The target is pyruvate synthase, or possibly a single domain of it. The site on its surface is formed by helices, a strand and adjoining loops, and mixes exposed hydrophobic side chains with charged ones.

Target sequence: MYEIRIHSRGGQGGVTAAKLLALAAFRDGKHATACPFYGAERRGAPVVSFVRIDDEPIKVYSQIHEPDLVIVLDTSIMDVVDVLDGLKADGTVLLNSAHPVAGCNGTCRHVDLTGIALAQNLVIAGSPILNTPVLGALAKMGVVTLPSAEQAIREMFSDERNVKAARAAYEELKI

The starting design is a helical minibinder of 63 residues: QDEFYLDSYVKDPDKAIEKFKEIKKESPEAVEIYKEIFEEMLKDASEEEKKQIEELLKKLDEL

Co-folded model of the target and the binder:
Amino acid sequence: MYEIRIHSRGGQGGVTAAKLLALAAFRDGKHATACPFYGAERRGAPVVSFVRIDDEPIKVYSQIHEPDLVIVLDTSIMDVVDVLDGLKADGTVLLNSAHPVAGCNGTCRHVDLTGIALAQNLVIAGSPILNTPVLGALAKMGVVTLPSAEQAIREMFSDERNVKAARAAYEELKI
Amino acid sequence: QDEFYLDSYVKDPDKAIEKFKEIKKESPEAVEIYKEIFEEMLKDASEEEKKQIEELLKKLDEL
């Protein structure tokens, strides 16, 4: 079982990203669940979403305390939340950042998802859309295949800028 | 803009249900994810769209 924790702020699309990731995993022939944790449901407040991916049917729906992967859609959350809490020793981190972040050593990957969304004019109510470009970064990391990520995105969003943003994140992320 | 999220599944519940029967065979978890997406769409939907989404959700509950 591969366990993923997503840190976002309310309105940044972290819950939608979890659902897209689970559908992409389903399109890869896997079983997946997406479980949002609705603590404080306010715009701008830190929120957590959980994704599980496995070859076998999933019967666990509890919070993920020891993730294999942590995704941080807004690095300002790191000032108030220990986003690395419980990360497995061989676990990885994906950061929405144009630059490496101090205190996040060789286990951290970064990509400027915000810059990619802005370059595609993917903005809703003044906020860049992060839920689709992040799928491209996850495909680069091998969490899901790129074709399945694109299929899940197209099913939910007909605007081709979403798929273009995912492809851009796939190309831009360095492993 | 909400119509963009209420794509072919909401507009044609009978056709959508045939697809969801096949999806359920592959992954019951995927069907639950889709149901959550449709429930979220209700929060911003017009009264007409709410009726369409509620009809789809009712059919999904009967699978």

At the start, binder Ile23, Glu26, Ser27 and Ala30 gather around target Phe26. Along the binder's third helix, Glu29 hydrogen-bonds to target His31, while Ile33, Tyr34 and Ile37 cover a patch comprising target Lys19, Leu23, Glu155 and Met156. All structures here are predicted, and all changes in binding are computed from them rather than measured.

Trial 1, F4L/Y9F/K19E, leaves predicted affinity about the same. The binder adopts a different pose, in which its residue 19, previously without a stable contact, hydrogen-bonds to the backbone of target Ala40. Binder residue 9 exchanges a faint contact with target Glu155 for one with Tyr38, and residue 4 stays unengaged. The starting design remains the running best.

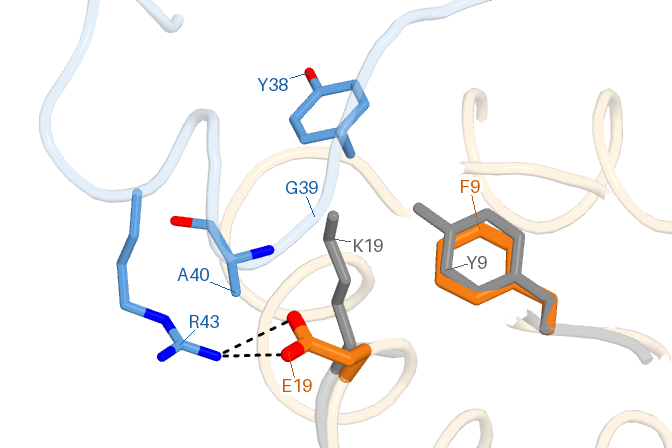
K19E and Y9F near target Tyr38 and Ala40, with the old binder laid onto the new pose; old side chains are gray, new ones orange and target residues blue. In every panel, a dashed line is a polar contact in that particular model; the text counts only contacts that most of the models share.

In trial 2, F4W/I33L, the modelled interaction gets much weaker. Binder Ile33 had rested against target Lys19 and Leu23, whereas Phe4 had no stable partner, and the variant cannot be placed reliably. Leucine's different branching may fit the patch poorly, or tryptophan may crowd the N-terminal loop.

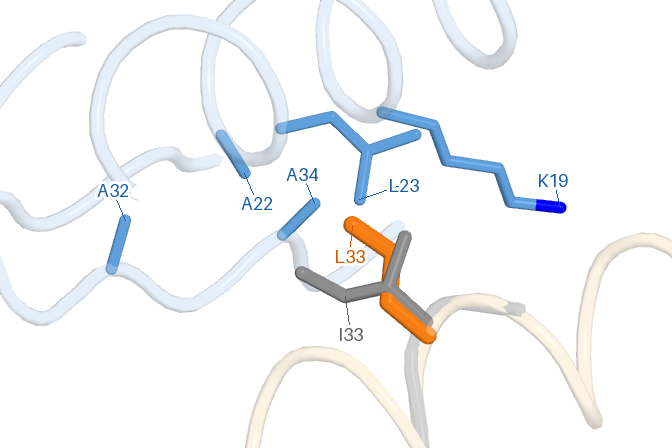
I33L laid onto the earlier pose, beside target Lys19, Ala22 and Leu23.

Trial 3, I23V/Y34A, is predicted to be strongly deleterious. No dependable binding mode emerges. Alanine removes the ring that lay against target Leu23 and Glu155, along with the hydrogen bonds to Arg27 and Glu155, while valine shortens a side chain touching target Phe26. The tyrosine seems the greater loss, although the mutations are not separated.

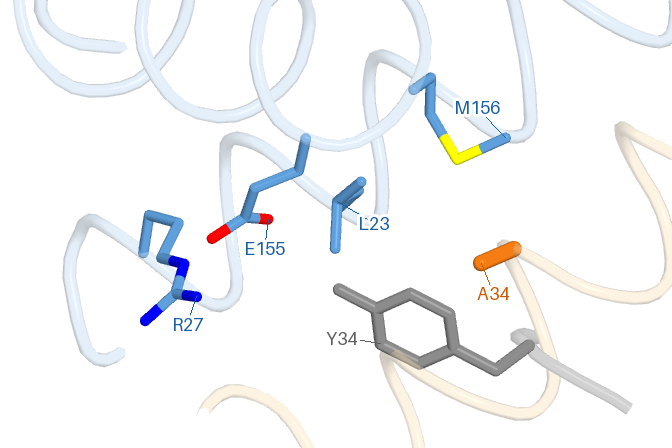
Y34A with target Leu23, Arg27 and Glu155.

With E3N/F4G/E54K in trial 4, predicted affinity is much higher. None of the replaced residues had a stable contact. Now binder Gly4 forms a backbone-to-backbone hydrogen bond with target Met156, Asn3 brushes target residues 156 to 158, and Lys54 stays out of the interface. Glycine's small size and flexibility plausibly let the two main chains meet, though it cannot be credited alone. All three mutations are carried forward.

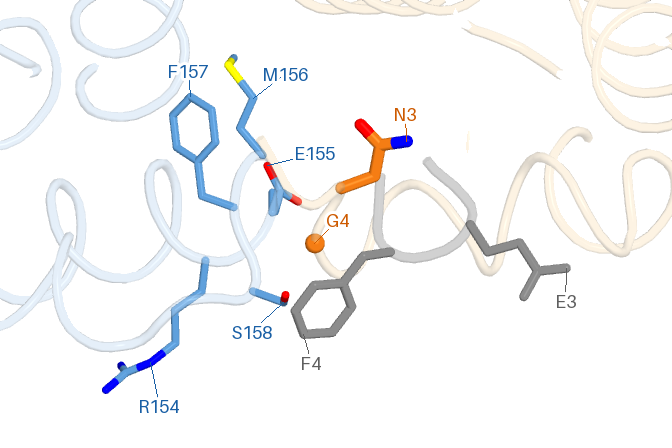
F4G and E3N beside target Met156, Phe157 and Ser158, with the old binder laid onto the new pose.

Trial 5, D7G/E48K, comes out ahead in the prediction and becomes the running best. Neither position holds a contact with the target before or after. Elsewhere, binder Lys19 moves close to the like-charged target Arg27, which would ordinarily be unfavorable, so the contacts do not explain the gain.

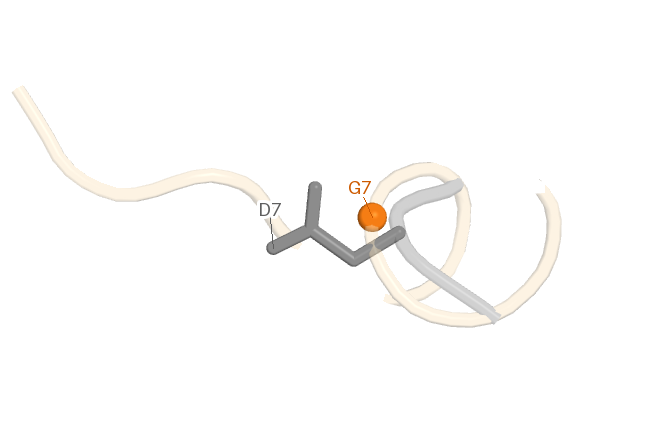
D7G, with no target residue near enough to be drawn.

The single mutation D2S in trial 6 is predicted to be beneficial and is kept. In the preceding design, binder Asp2 touches and hydrogen-bonds to target Ser158. Serine engages that residue through backbone hydrogen bonds, including one between the two main chains, which suggests that it extends the pairing seen at Gly4. Binder Lys19 also no longer lies close to target Arg27.

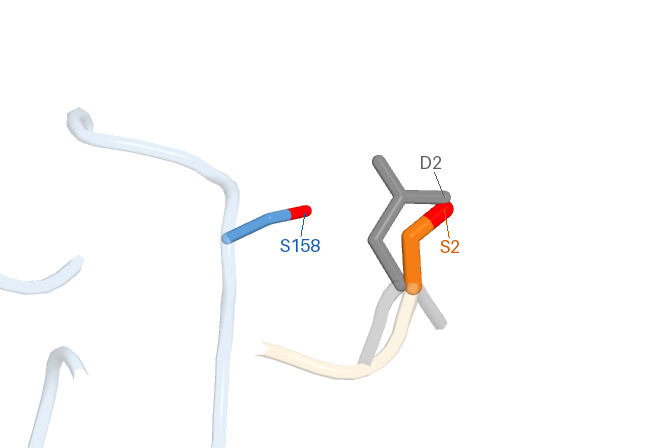
D2S next to target Ser158.

Trial 7, Y5L/E26A/Y34A, falls far behind the running best in the prediction, and its placement is uncertain. By this stage the backbone of binder Tyr5 bonds to those of target Arg154 and Glu155, and Glu26 only grazes target Phe26 and His31. Leucine could in principle keep backbone bonds, so removal of Tyr34, shared with trial 3, is the likeliest cause.

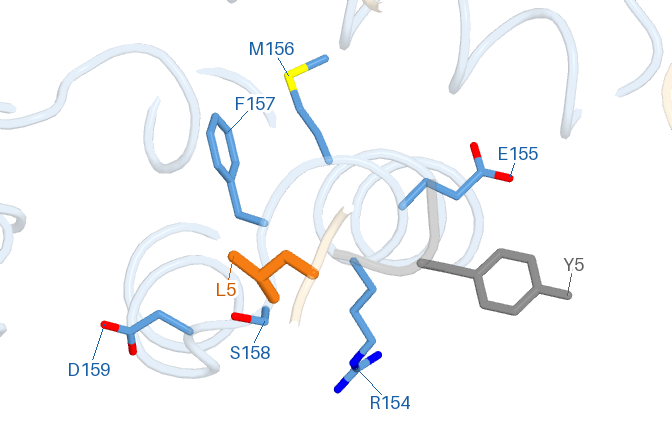
Y5L laid onto the earlier pose, along target Arg154 to Asp159.

For E40R in trial 8, predicted affinity is lower. Binder Glu40 makes a marginal contact with target Lys19, and arginine makes no lasting one. Reversing the charge probably forfeits an attraction to the lysine, which can act even without close packing.

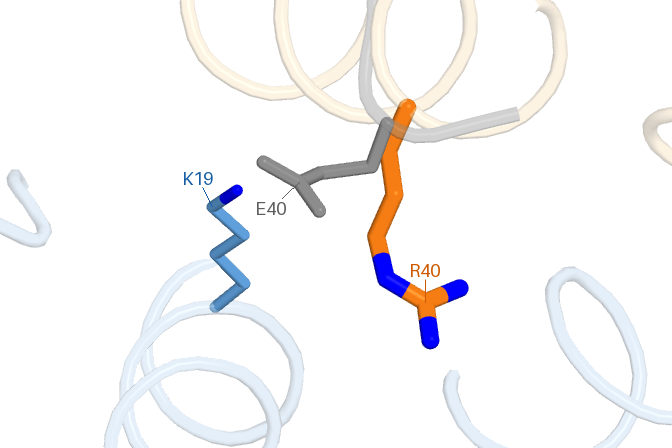
E40R and target Lys19.

Trial 9, L6F/E26S/E29I, is predicted to be very harmful. The variant has no convincing pose. Binder Glu29 had hydrogen-bonded to target His31 and lain against Thr33, and an isoleucine side chain cannot supply that bond. Phenylalanine may also disturb position 6, where leucine had both packed against target Glu155 and paired with its backbone. Binder Glu26 had little contact to lose.

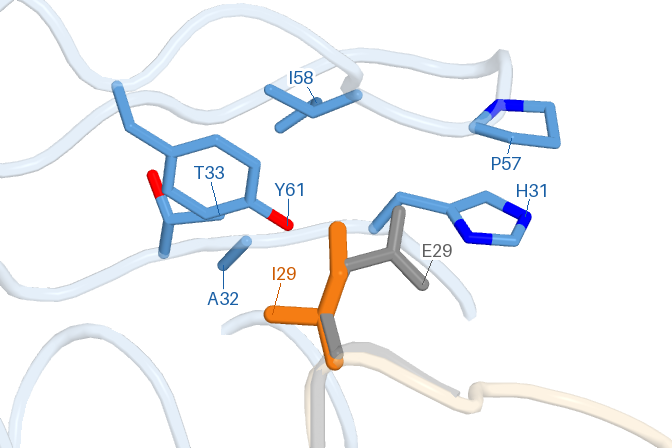
E29I laid onto the earlier pose, near target His31, Thr33 and Ile58.

G4D/Y34Q, in trial 10, makes the modelled interaction far weaker and leaves the pose unresolved. Glutamine can form hydrogen bonds but lacks the aromatic face that binder Tyr34 presents to target Leu23. Aspartate adds charge and restricts the backbone where Gly4 had paired with target Met156. Either change could account for the loss.

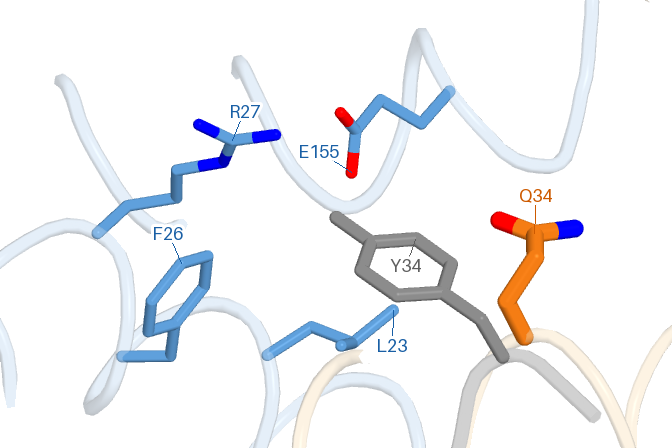
Y34Q laid onto the earlier pose, among target Leu23, Arg27 and Glu155.

Trial 11 combines G4D/I33F/I37T, and predicted affinity drops sharply. No reliable complex is obtained. Besides replacing the glycine, the variant puts a bulky ring where binder Ile33 fitted against target Lys19, Ala22 and Leu23, and a smaller, polar threonine where Ile37 met target Met156. Crowding and lost hydrophobic contact are both plausible.

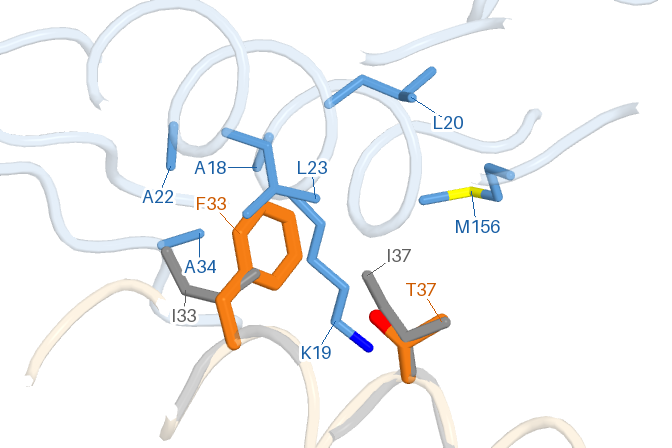
I33F and I37T laid onto the earlier pose, facing target Lys19, Ala22, Leu23 and Met156.

In trial 12, Q1N/L6N/E36Y comes out far behind in the prediction. Binder Gln1 had lain against target Ile124 and Phe157 and hydrogen-bonded to Asn162; the shorter asparagine only skims Asp159 and Arg161. As the pose shifts, binder Asn6 bonds to the backbone of target Arg154 and Met156 instead of Glu155, and Tyr36 reaches target Val15 as well as Lys19. Binder Ser2, Gly4 and Tyr5 each lose a main-chain bond, which new packing by Asn3 and Tyr5 apparently fails to offset.

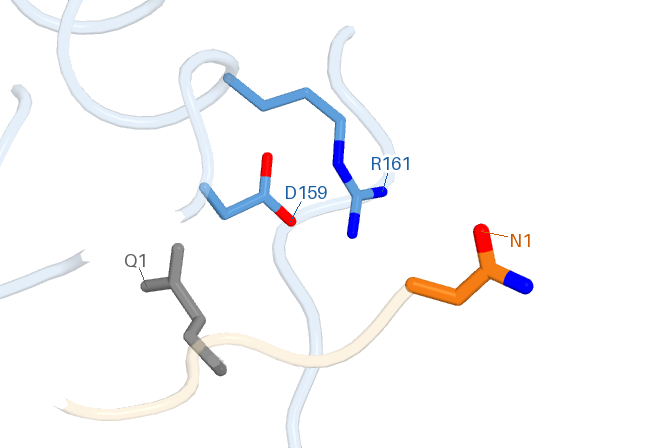
Q1N near target Asp159 and Arg161, with the old binder laid onto the new pose.

Trial 13, E29M/A30T, gives a much lower predicted affinity. Binder Met29 touches target Thr33 and Tyr61, but the hydrogen bond to His31 is gone and the pose shifts. Binder Thr30 still meets target Phe26, as alanine did. The missing polar bond, the extra bulk against the ring, or both may be responsible.

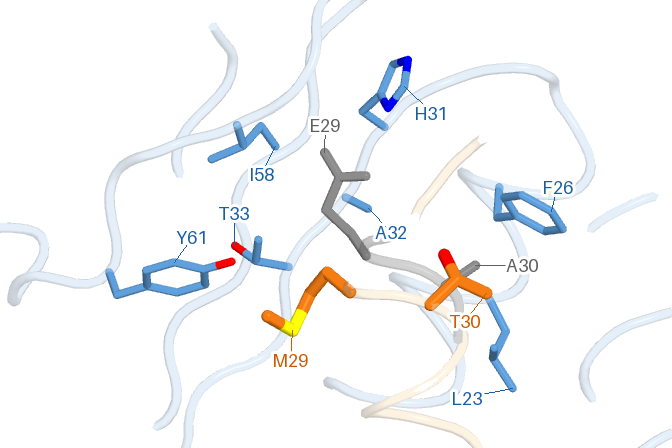
E29M and A30T with target Phe26, His31, Thr33 and Tyr61.

The pair G4A/Y34H in trial 14 is predicted to be highly deleterious, with no trustworthy placement. Even a methyl group at binder position 4 might hinder the approach to target Met156. Histidine keeps a ring at position 34 but is shorter and more polar than tyrosine, and may fail to span target Leu23, Arg27 and Glu155.

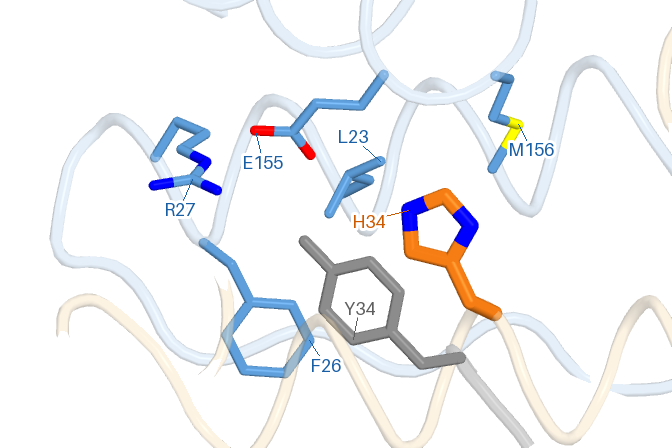
Y34H beside target Leu23, Arg27 and Glu155.

Trial 15, N3L, is predicted to be neutral and is not carried forward. Leucine, like asparagine, only brushes target Met156, Phe157 and Ser158, which suggests that this side chain contributes little. Binder Glu36 loses its contact with target Lys19 at no evident net cost.

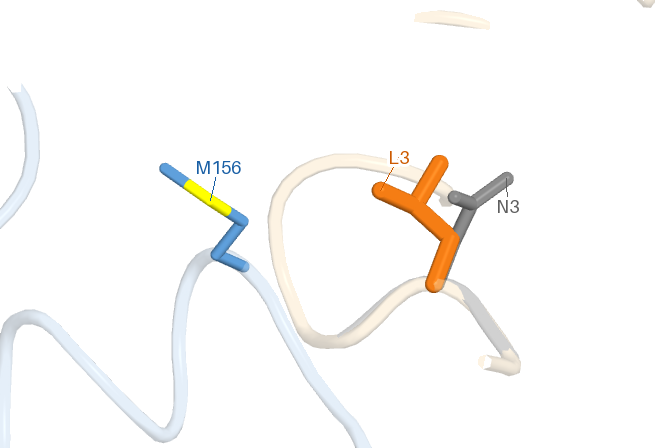
N3L near target Met156.

With S27Y/A30T/I37V in trial 16, the modelled interaction weakens greatly and no clear pose remains. The small binder residues Ser27 and Ala30 had sat directly against target Phe26, where larger ones may not fit. Valine also trims the side chain that reached target Met156.

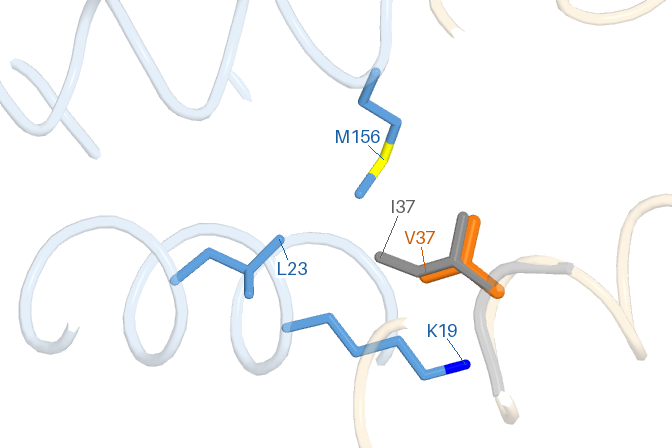
I37V laid onto the earlier pose, with target Lys19, Leu23 and Met156.

Trial 17 makes only E29R, and predicted affinity is far lower. Binder Glu29 had bonded to target His31 and packed against it and Thr33, whereas the arginine variant cannot be positioned with confidence. This isolates position 29 as important. Arginine, like isoleucine and methionine, lacks the carboxylate, so a good hydrogen-bond acceptor facing the histidine may be what matters.

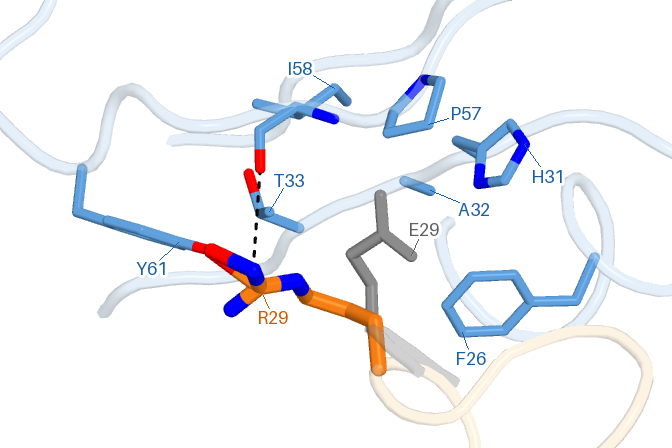
E29R near target His31, Thr33 and Tyr61.

L6E/E26R/I37L, in trial 18, is predicted to be severely harmful. Binder Leu37 adds target Thr16, Lys19 and Leu23 to the existing Met156 contact, but Glu6 gives up the backbone bond to target Glu155 and Arg26 holds no contact. In the shifted pose, binder Gly4 takes over from Ser2 in pairing with target Ser158, and Gln1 loses target Phe157 and Asn162. This slip in register seems to outweigh the added packing, and repulsion between binder Glu6 and target Glu155 could contribute to it.

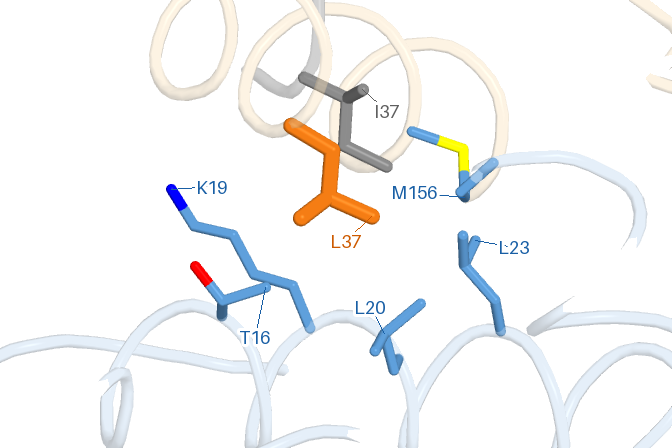
I37L among target Thr16, Lys19, Leu23 and Met156.

Trial 19, Q1I/E26D/E40M, ends up far behind in the prediction. Binder Ile1 retains target Ile124 but loses Phe157 and the hydrogen bond to Asn162, while Asp26 stays marginal. Binder Met40 packs against target Lys19, Glu36 trades packing for a salt bridge to that lysine, and Ile37 gains contacts, although Glu29 parts from target Thr33. Losing the glutamine's bond and the negative charge at position 40 may cost more than these gains return.

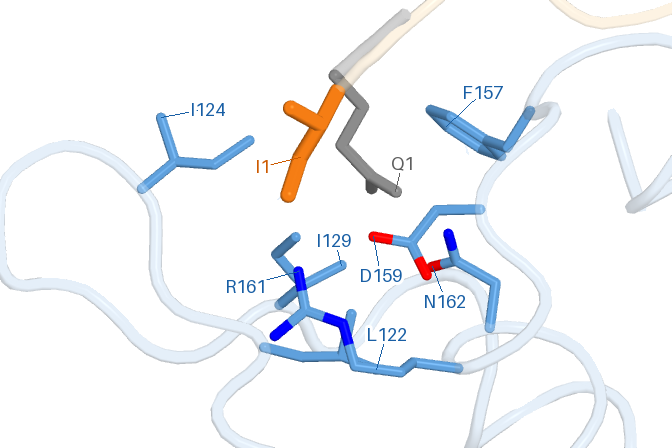
Q1I with target Ile124, Phe157 and Asn162.

The overall best is the design from trial 6, which carries D2S/E3N/F4G/D7G/E48K/E54K. Its predicted affinity is much higher than that of the start, and its interface is modelled with confidence.

Final sequence: QSNGYLGSYVKDPDKAIEKFKEIKKESPEAVEIYKEIFEEMLKDASEKEKKQIKELLKKLDEL

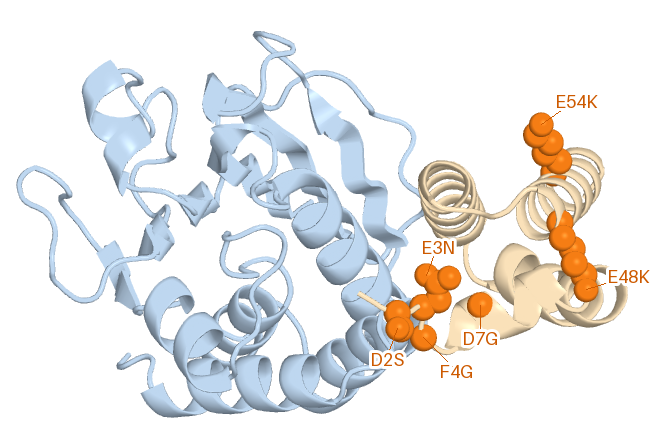
The whole final complex, with the target pale blue, the binder pale orange and side chains that differ from the start as orange spheres.

The predictions favor a binder whose N-terminal segment pairs its backbone with target Arg154 to Ser158, through Ser2, Gly4, Tyr5 and Leu6. Small residues appear to suit binder positions 2 and 4, position 3 accepts asparagine or leucine, and glutamine at position 1 reaches target Asn162. On the third helix they favor glutamate at 29 for target His31, tyrosine at 34 for target Leu23, Arg27 and Glu155, and isoleucines at 33 and 37 for the hydrophobic patch around target Leu23 and Met156. Binder Ile23 and small side chains at 27 and 30 accommodate target Phe26.

The predictions disfavor arginine at binder positions 29 and 40, each tested alone. Evidence from combined mutations also argues against replacing Gly4 or Tyr34, adding bulk beside target Phe26, and gaining side-chain packing at the expense of the N-terminal hydrogen bonds.